The target is a flavin reductase family protein from Pseudomonadota, and the binder is a nanobody of 112 residues. Every structure and every effect on binding described here is computed rather than measured.

Target sequence, possibly one domain of the protein: MRSHPTPADFPALFFRSALGRFPTGVTVITAEHPDAGTPLGLTISSFSSVSLEPPMVLWTLTHTAASLSAFKKLDRYVIHVLSASQVDLARRFAKGPQAERFTGLALERAPNGTLMLADTHCAAWFECHNTQRHEAGDHTIFVGQVEHCHRQLLSPLIYHAGDFELTPGSEPLSRN

Starting design: EVQLVESGGGLVQAGGSLRLSCVASGIISDNNLMAWYRQPPGNERDWVATIWKDSIKYADSVKGRFTVSRDNAKNTLYLQMNSLEPEDTATYYCWDILRNIWGQGTLVTVSS

Predicted starting complex, target first:
């Protein structure tokens, strides 16, 4: 039996504030632009696990993101789970021109050749081969199979109520 | 530490050619991801070309006119620029992407 959802009875700003009651980790996702071969990077708080066998994760990207078309064409990226010491990195990758995001940062290649940050101060990283893309409202869901990963026992960076902290804040990080 | 130095810039008439060099003080090989960028006066840096191993990619605005090559024995990356137009006027930079090292740039001025 098919049915359609009831239209929302709340404005988008209220919905965003309700979502902000759920704290998340913070990631920076890096890749190589499929046409230019130059680095791409963005801050994402929508990271989630999907499966242990095979090892799979997901994340989402707004349709207004400038990098969306590149991520729809590329199949490999590295997801970095940021540590509590990396607030400035999270802010840097949330906005601005791509080359400027990488200022002062060295890069390396993960075991299967995917571009990643050379900074080993992240709490974990996952080298992913993207296997699925799903359209969902104003976002695209990316599902990746993890090929290699690493972790350090560092305190993670927390995003809560639109701010980076271990406790609630007031400002959103970024929608992209 | 590796340093990159661009050279070969100068004043050239429209339709002319220049060859830029980017010399590294250390080893440049097929395992270095290298790019050329340019910054027109008063504007942001624009991507020109990228080289990784035998794969070379060009911006649409320069495709067919510019050629990237690498001489690993000399630790040098080249940009051959033909059919230059006034819109090509910019400071040209090379970038070692993995090491995140930029050269200081070389100015190319194309007069009409």
């Amino acid at each position: 039996m098919r049915s359609h959802p009831t239209p929302a009875d709340f404005p988008a700003l209220f919905f965003r504030s309700a979502l902000g009651r759920f704290p998340t980790g913070v990631t920076v996702i890096t890749a190589e632009h499929p046409d230019a071969g130059t680095p791409l990077g963005l801050t994402i708080s929508s990271f989630s696990s999907v499966s242990l066998e095979p090892p799979m994760v997901l994340w989402t990207l707004t349709h207004t993101a400038a990098s969306l078309s590149a991520f729809k064409k590329l199949d490999r990226y590295v997801i970095h789970v940021l540590s509590a010491s990396q607030v400035d990195l999270a802010r840097r990758f949330a906005k601005g021109p791509q080359a400027e995001r990488f200022t002062g940062l060295a890069l390396e290649r993960a075991p299967n050749g995917t571009l990643m940050l050379a900074d080993t101060h992240c709490a974990a990283w996952f080298e992913c081969h993207n296997t699925q893309r799903h359209e969902a409202g104003d976002h695209t869901i990316f599902v990746g199979q993890v090929e290699h990963c690493h972790r350090q026992l560092l305190s993670p960076l927390i995003y809560h109520a639109g701010d980076f902290e271990l406790t609630p804040g007031s400002e959103p990080l970024s929608r992209n | 530490e590796v340093q990159l130095v661009e050279s070969g810039g100068g004043l050239v008439q429209a339709g002319g050619s220049l060859r830029l060099s980017c010399v590294a003080s250390g080893i440049i090989s097929d395992n270095n991801l290298m790019a050329w960028y340019r910054q027109p006066p008063g504007n942001e840096r624009d991507w020109v070309a990228t080289i990784w191993k035998d794969s070379i990619k060009y911006a649409d605005s320069v495709k067919g006119r510019f050629t990237v090559s690498r001489d690993n024995a000399k630790n040098t990356l080249y940009l051959q620029m033909n059919s230059l137009e006034p819109e090509d006027t910019a400071t040209y930079y090379c970038w070692d992407i993995l090491r995140n090292i930029w050269g200081q740039g070389t100015l190319v001025t194309v007069s009409s």

Residues are numbered sequentially along each chain, not by an antibody scheme. The starting design meets the target with both its framework and its CDR loops. Framework residues Tyr37 and Trp47, together with Thr50 and Lys57 of CDR2, hold the target's Pro34 to Thr38, where a loop runs into a strand. The binder's Trp95 and Ile97, in CDR3, rest against the next target residue, Pro39. Further along CDR3, Leu98 and Asn100 form hydrogen bonds with the target's backbone between Phe102 and Leu107. The binder's Leu33 and Trp52 meet the target's Leu115 and Arg109, respectively. This design is the first running best, against which variants are compared.

What is the predicted verdict on Ile97Met?

Result: Detrimental. The binder's Ile97 lies against the target's Pro39, whereas the methionine variant cannot be placed reliably on the target. Both side chains are hydrophobic, but isoleucine is branched and fairly rigid, which may suit a proline ring better than a long, flexible chain does.

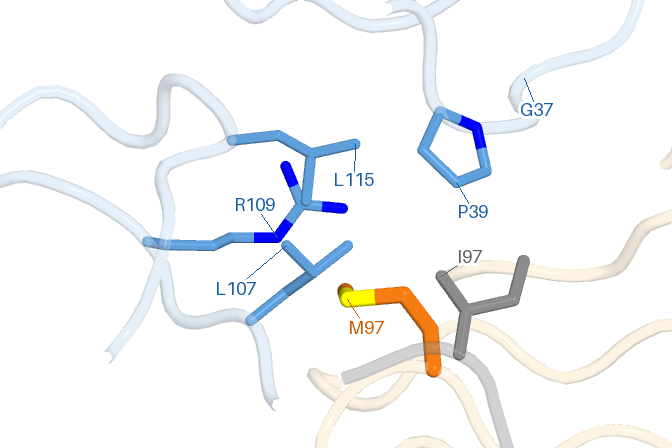
Ile97Met laid onto the earlier pose near target Pro39, Leu107 and Leu115, with the old side chain gray, the new one orange and target residues blue. Throughout, dashed lines are the polar contacts of just the one model drawn; the text goes by what most predictions agree on, which may be fewer bonds.

If we introduce Trp95Tyr, should we expect the binder to improve?

Result: No, expect a steep decline. The binder's Trp95 also leans on the target's Pro39, and with tyrosine the binding position becomes uncertain. Aromatic rings stack well against proline, but tyrosine's smaller ring probably cannot supply the broad surface that tryptophan offers here.

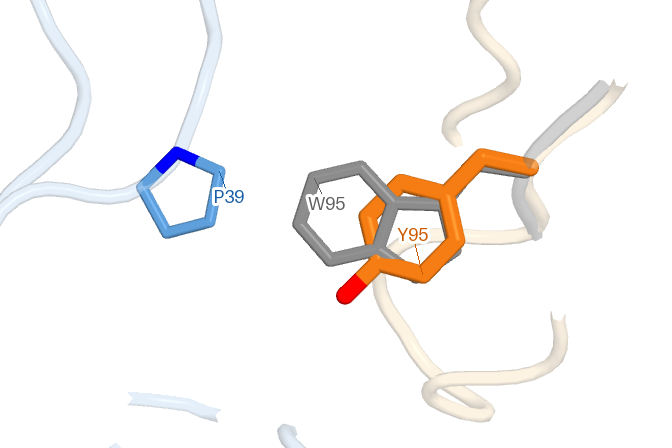
Trp95Tyr laid onto the earlier pose beside target Pro39.

Is the Ile28Leu variant predicted to be a better binder than the running best?

Result: No, they are on par. Neither side chain at this CDR1 position keeps a lasting contact with the target, so exchanging one hydrophobic isomer for the other plausibly leaves the interface alone. Ile28 stays.

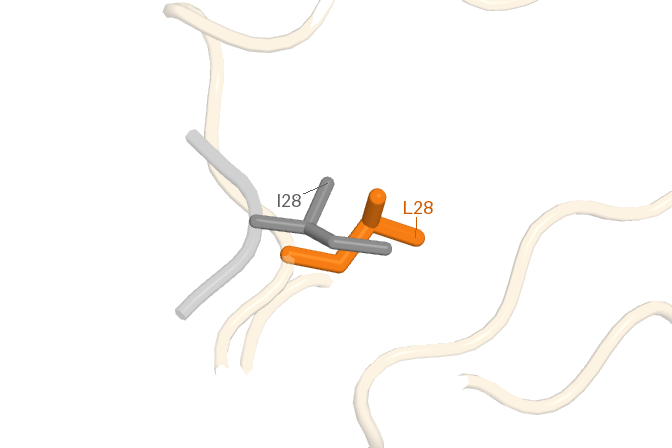
Ile28Leu, with no target residue close enough to be drawn.

Is Thr50Phe expected to help or hurt?

Result: It hurts badly. The binder's Thr50 hydrogen-bonds to the backbone of the target's Ala36 and sits against Gly37. The phenylalanine variant has no dependable modelled position. Glycine lets a partner come right up to the backbone, so a bulky ring with no hydroxyl probably both crowds the site and gives up the bond.

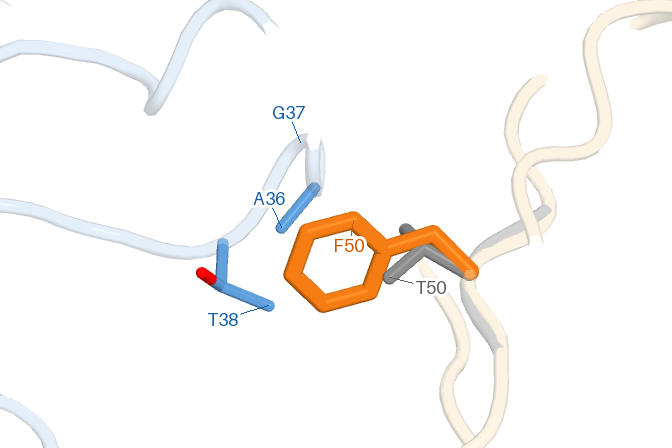
Thr50Phe laid onto the earlier pose by target Ala36, Gly37 and Thr38.

Does Leu98Ala strengthen predicted binding?

Result: No, it gets much weaker. The binder's Leu98 makes a backbone-to-backbone hydrogen bond with the target's Leu107 and nestles against Leu107 and Glu108. With alanine, no clear binding arrangement emerges. Alanine has the same backbone groups, which suggests that the hydrophobic side chain is what is missed.

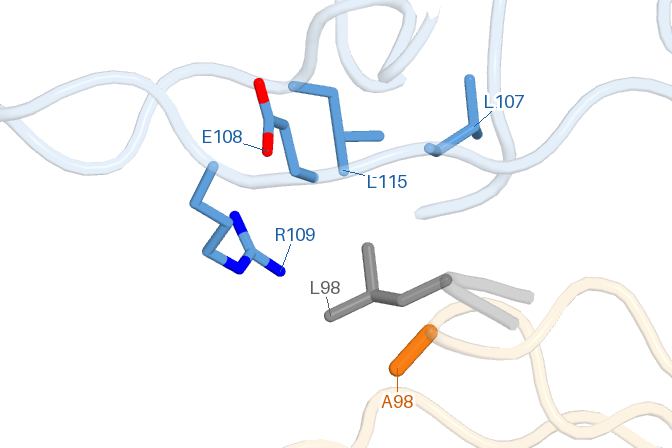
Leu98Ala laid onto the earlier pose near target Leu107, Glu108 and Arg109.

What is the computed verdict on Leu98Glu?

Result: Strongly detrimental. Glutamate restores bulk that alanine lacks, yet this variant too cannot be docked with confidence. It would put a negative charge where leucine touches the target's oily Leu107 and acidic Glu108, likely an unwelcome neighbor for both.

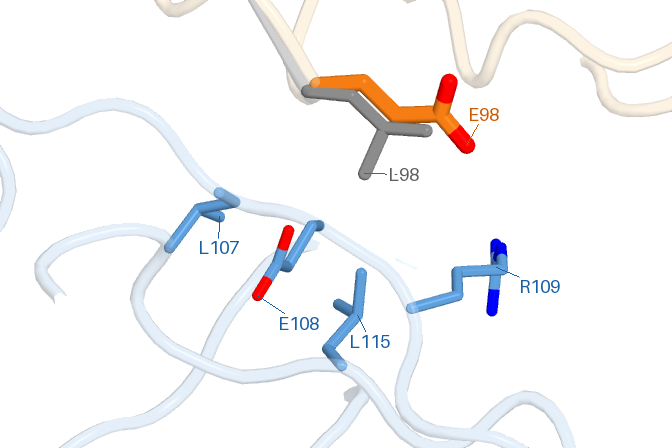
Leu98Glu laid onto the earlier pose near target Leu107, Glu108 and Arg109.

If we introduce Thr50Arg, should we expect an improvement?

Result: No, expect a large decline. Threonine's close fit against the target's Ala36 and Gly37 gives way to an uncertain placement. Arginine is a capable hydrogen-bond donor, but it is probably far too long for a spot so near the target's backbone.

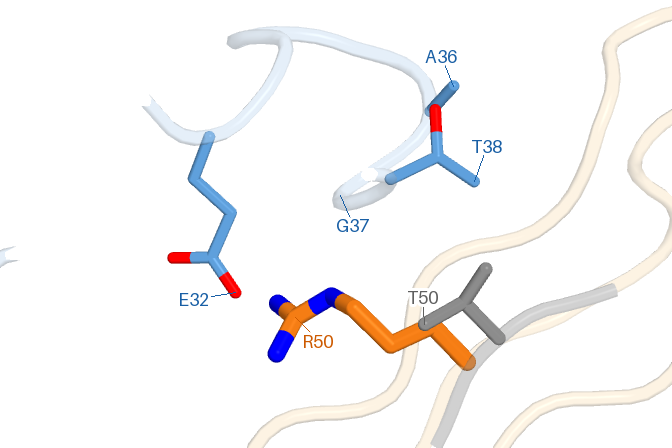
Thr50Arg with target Glu32, Ala36, Gly37 and Thr38.

Does Asn100Arg give a better predicted binder than the running best?

Result: No, a much poorer one. The binder's Asn100 hydrogen-bonds to the backbone of the target's Phe102 and Leu105, and also touches Leu105. With arginine, the model finds no convincing way to seat the binder. A long, charged side chain may be hard to accommodate against this target loop.

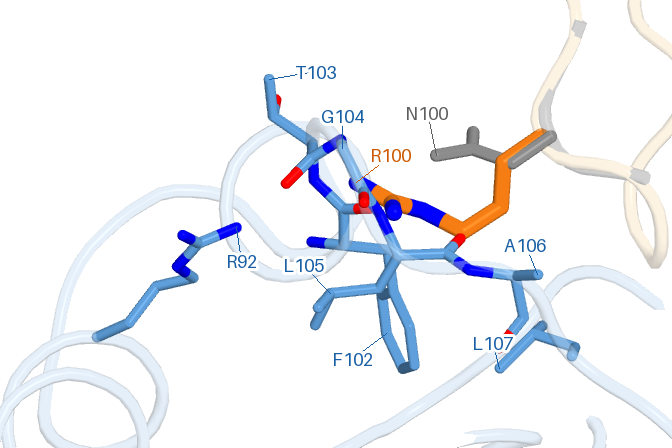
Asn100Arg laid onto the earlier pose near target Arg92 and the stretch from Phe102 to Leu107.

In the prediction, does Asn100Met help or hurt?

Result: It hurts a great deal. Again the binding position is unresolved. Methionine could in principle suit the target's hydrophobic Phe102 and Leu105, but it may bring bulk without any polar group to satisfy the backbone that asparagine bonds to.

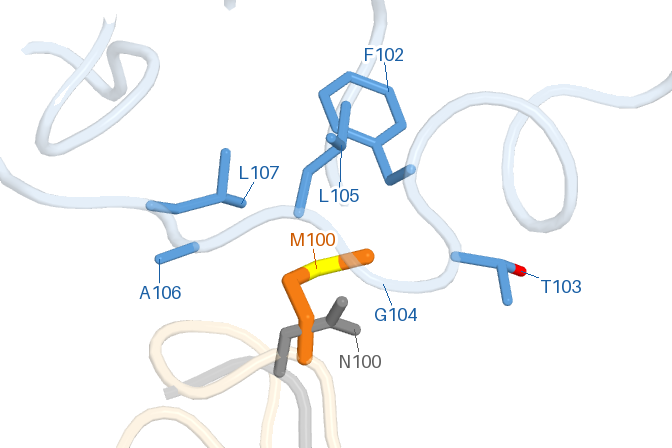
Asn100Met beside the target stretch from Phe102 to Leu107.

Is Asn100Gln expected to strengthen binding?

Result: Yes, greatly, and this variant becomes the running best. Glutamine keeps the amide and adds one carbon. It loses asparagine's hydrogen bonds and instead lies against the target's Phe102 as well as Leu105, so those bonds are evidently dispensable. The contacts do not explain why glutamine fares so much better than the similarly sized methionine, though its polar tip may be easier to accommodate.

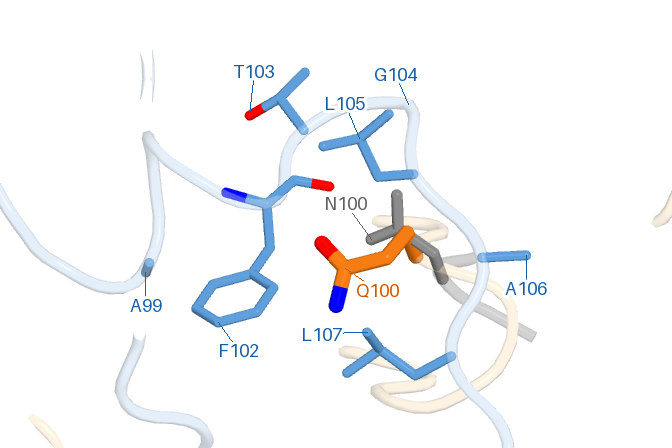
Asn100Gln with target Ala99, Phe102, Gly104 and Leu105.

What is the predicted verdict on Gln100Gly?

Result: Strongly beneficial, and Gly100 is carried forward in the running best. The side-chain contacts with the target's Phe102 and Leu105 disappear, and the binder's backbone now hydrogen-bonds to the backbone of the target's Gly104. Contacts also appear elsewhere: the binder's Tyr37 and Trp102 reach the target's Ala99, and the binder's Trp95 reaches the target's Phe102. Removing the side chain seems to let the nanobody settle closer, bringing its aromatic residues onto the helix that carries Ala99 and Phe102.

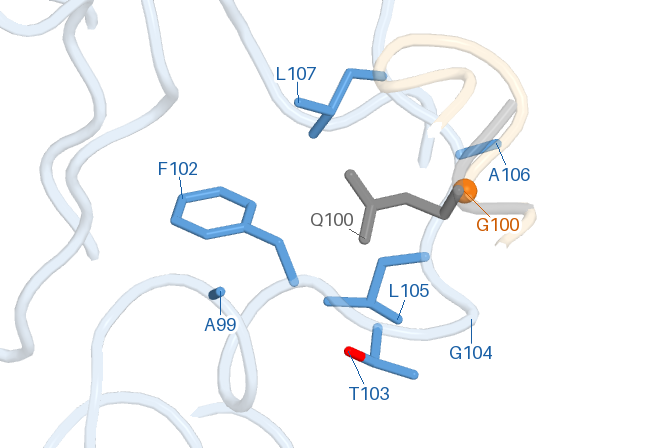
Gln100Gly with target Ala99, Phe102, Gly104 and Leu105.

If we introduce Arg99Tyr, should we expect the binder to improve?

Result: No, expect a sharp decline. The binder's Arg99 only grazes the target's Leu105 and Ala106, and tyrosine does the same, so the contacts do not account for the loss. Arginine may matter through its charge or through the shape of CDR3, but that is conjecture.

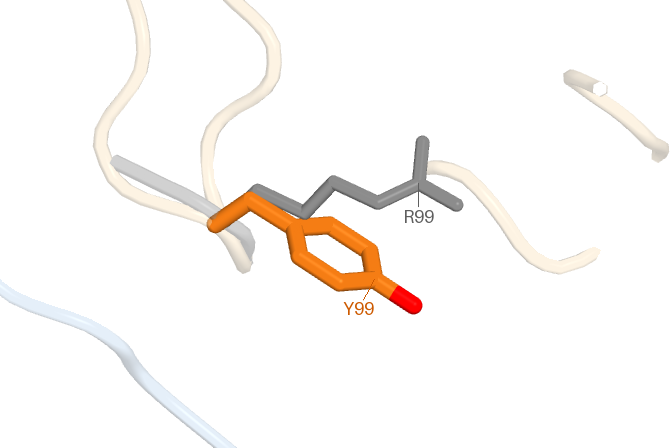
Arg99Tyr, with no target residue near enough to be drawn.

Is the Thr50Glu variant predicted to outdo the running best?

Result: No, it is a far poorer binder. Threonine still bonds to the target's Ala36 and touches Gly37 in the running best, while the glutamate variant has no trustworthy placement. Glutamate is longer, and its carboxylate cannot donate a hydrogen bond as a hydroxyl can. Since arginine also fares badly, size and fit look more important than the sign of the charge.

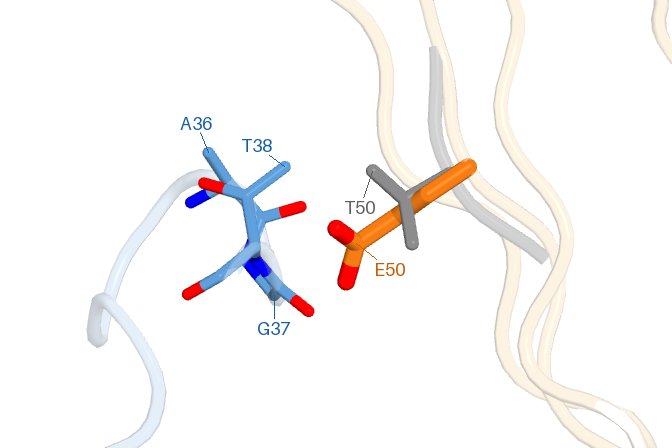
Thr50Glu laid onto the earlier pose by target Ala36, Gly37 and Thr38.

Should we expect Lys57Thr to help or hurt?

Result: It hurts. The binder's Lys57 hydrogen-bonds to the backbone of the target's Pro34 and lies along Ala36. Threonine bonds to the backbone of Ala36 instead, giving up both the reach to Pro34 and the packing. Lysine's length probably lets it do both jobs, with its carbon chain against the loop and its amino group at the tip.

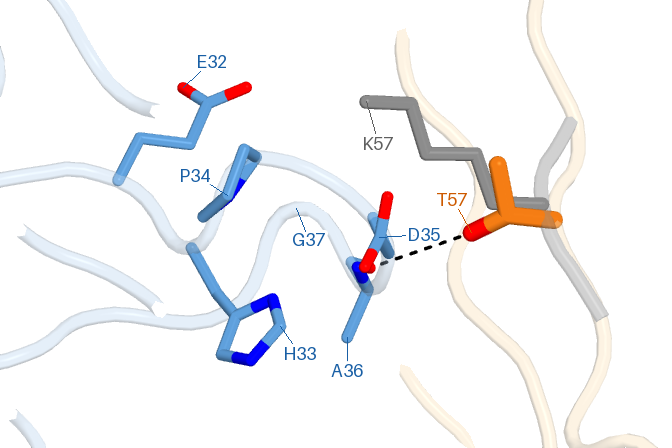
Lys57Thr beside the target stretch from Glu32 to Gly37.

With Gly100 in place, does Leu98Ala strengthen predicted binding?

Result: No, it gets weaker. This time the binder stays seated, and Ala98 keeps the backbone hydrogen bond with the target's Leu107. What goes is the side-chain contact with that same residue, good evidence that leucine contributes beyond its backbone. The loss is milder than in the starting design, perhaps because the contacts gained with Gly100 help hold the complex together.

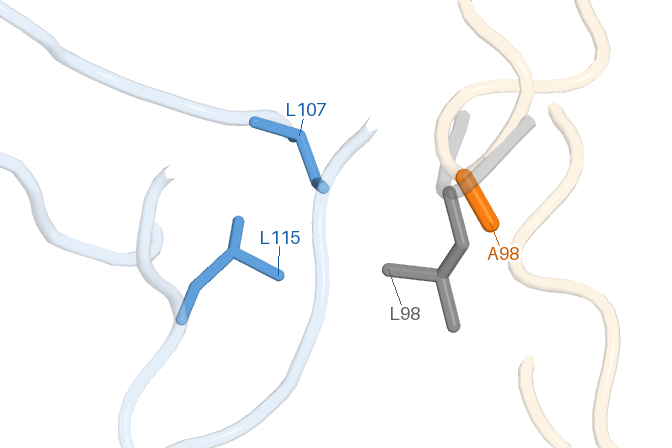
Leu98Ala with target Leu107 and Leu115.

What is the computed verdict on Thr50Ile?

Result: Strongly detrimental. Isoleucine is branched like threonine, but larger and without a hydroxyl. It loses the bond to the target's Ala36 and the contact with Gly37, touching Thr38 instead. The binder's Lys57 also loses its bond to the target's Pro34, and a new contact between the binder's Glu44 and the target's Pro97 does not compensate. Even this modest enlargement appears to shift CDR2 against the target loop.

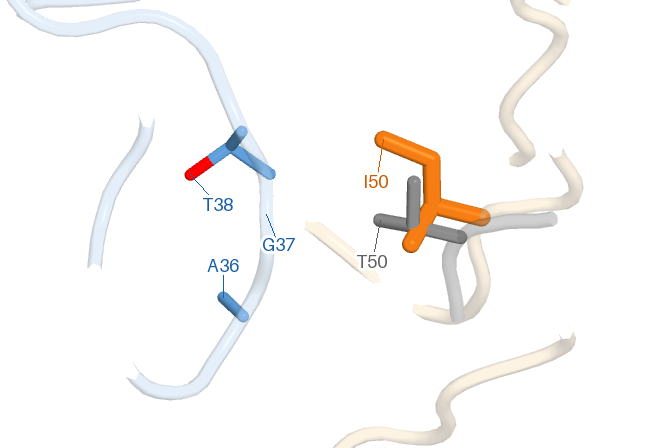
Thr50Ile with target Ala36, Gly37 and Thr38.

If we introduce Gly100Ala, should we expect an improvement?

Result: No, expect no meaningful change. Alanine trades glycine's backbone hydrogen bond with the target's Gly104 for contacts with Gly104 and Leu105. There seems to be room for a methyl group, which suggests that smallness counts for more than that particular bond. The running best keeps Gly100.

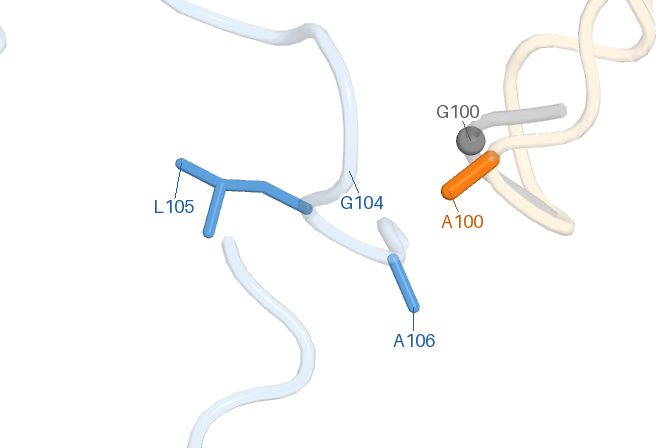
Gly100Ala with target Gly104, Leu105 and Ala106.

The best design overall differs from the start by a single mutation, Asn100Gly, reached by way of glutamine. It is predicted to bind far better than the start, and its interface is modelled with confidence.

Final design: EVQLVESGGGLVQAGGSLRLSCVASGIISDNNLMAWYRQPPGNERDWVATIWKDSIKYADSVKGRFTVSRDNAKNTLYLQMNSLEPEDTATYYCWDILRGIWGQGTLVTVSS

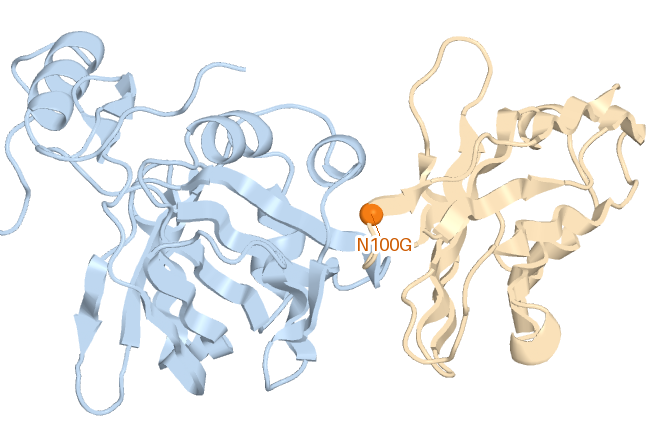
The whole final complex, with the target pale blue, the binder pale orange and the changed position, Gly100, as orange spheres.

What does this target want from a binder? Along its Pro34 to Gly37, the predictions favor hydrogen bonds to the backbone from side chains of the right length: a compact threonine at binder position 50 and a long lysine at 57. Every larger replacement tried at 50, whether aromatic, aliphatic or charged, is predicted to cost a great deal. Against the target's Pro39, they favor the broad ring of Trp95 and the branched Ile97, even over the related tyrosine and methionine. At the target's Leu107, they favor Leu98, which pairs a backbone bond with hydrophobic contact, and disfavor shrinking it or making it acidic.

Beside the target's Gly104, the predictions favor glycine or alanine at binder position 100. Glutamine is intermediate, and arginine and methionine are best avoided. With glycine there, the binder's Tyr37, Trp95 and Trp102 cover the target's Ala99, Trp95 reaches the target's Phe102, and Trp102 hydrogen-bonds to the target's Thr103. The binder's Arg99 is worth keeping over tyrosine despite its faint contact, while position 28 accepts leucine or isoleucine. Overall, the predictions favor a binder that keeps its fitted hydrophobic and hydrogen-bonding side chains and leaves room at position 100 for the target to come close.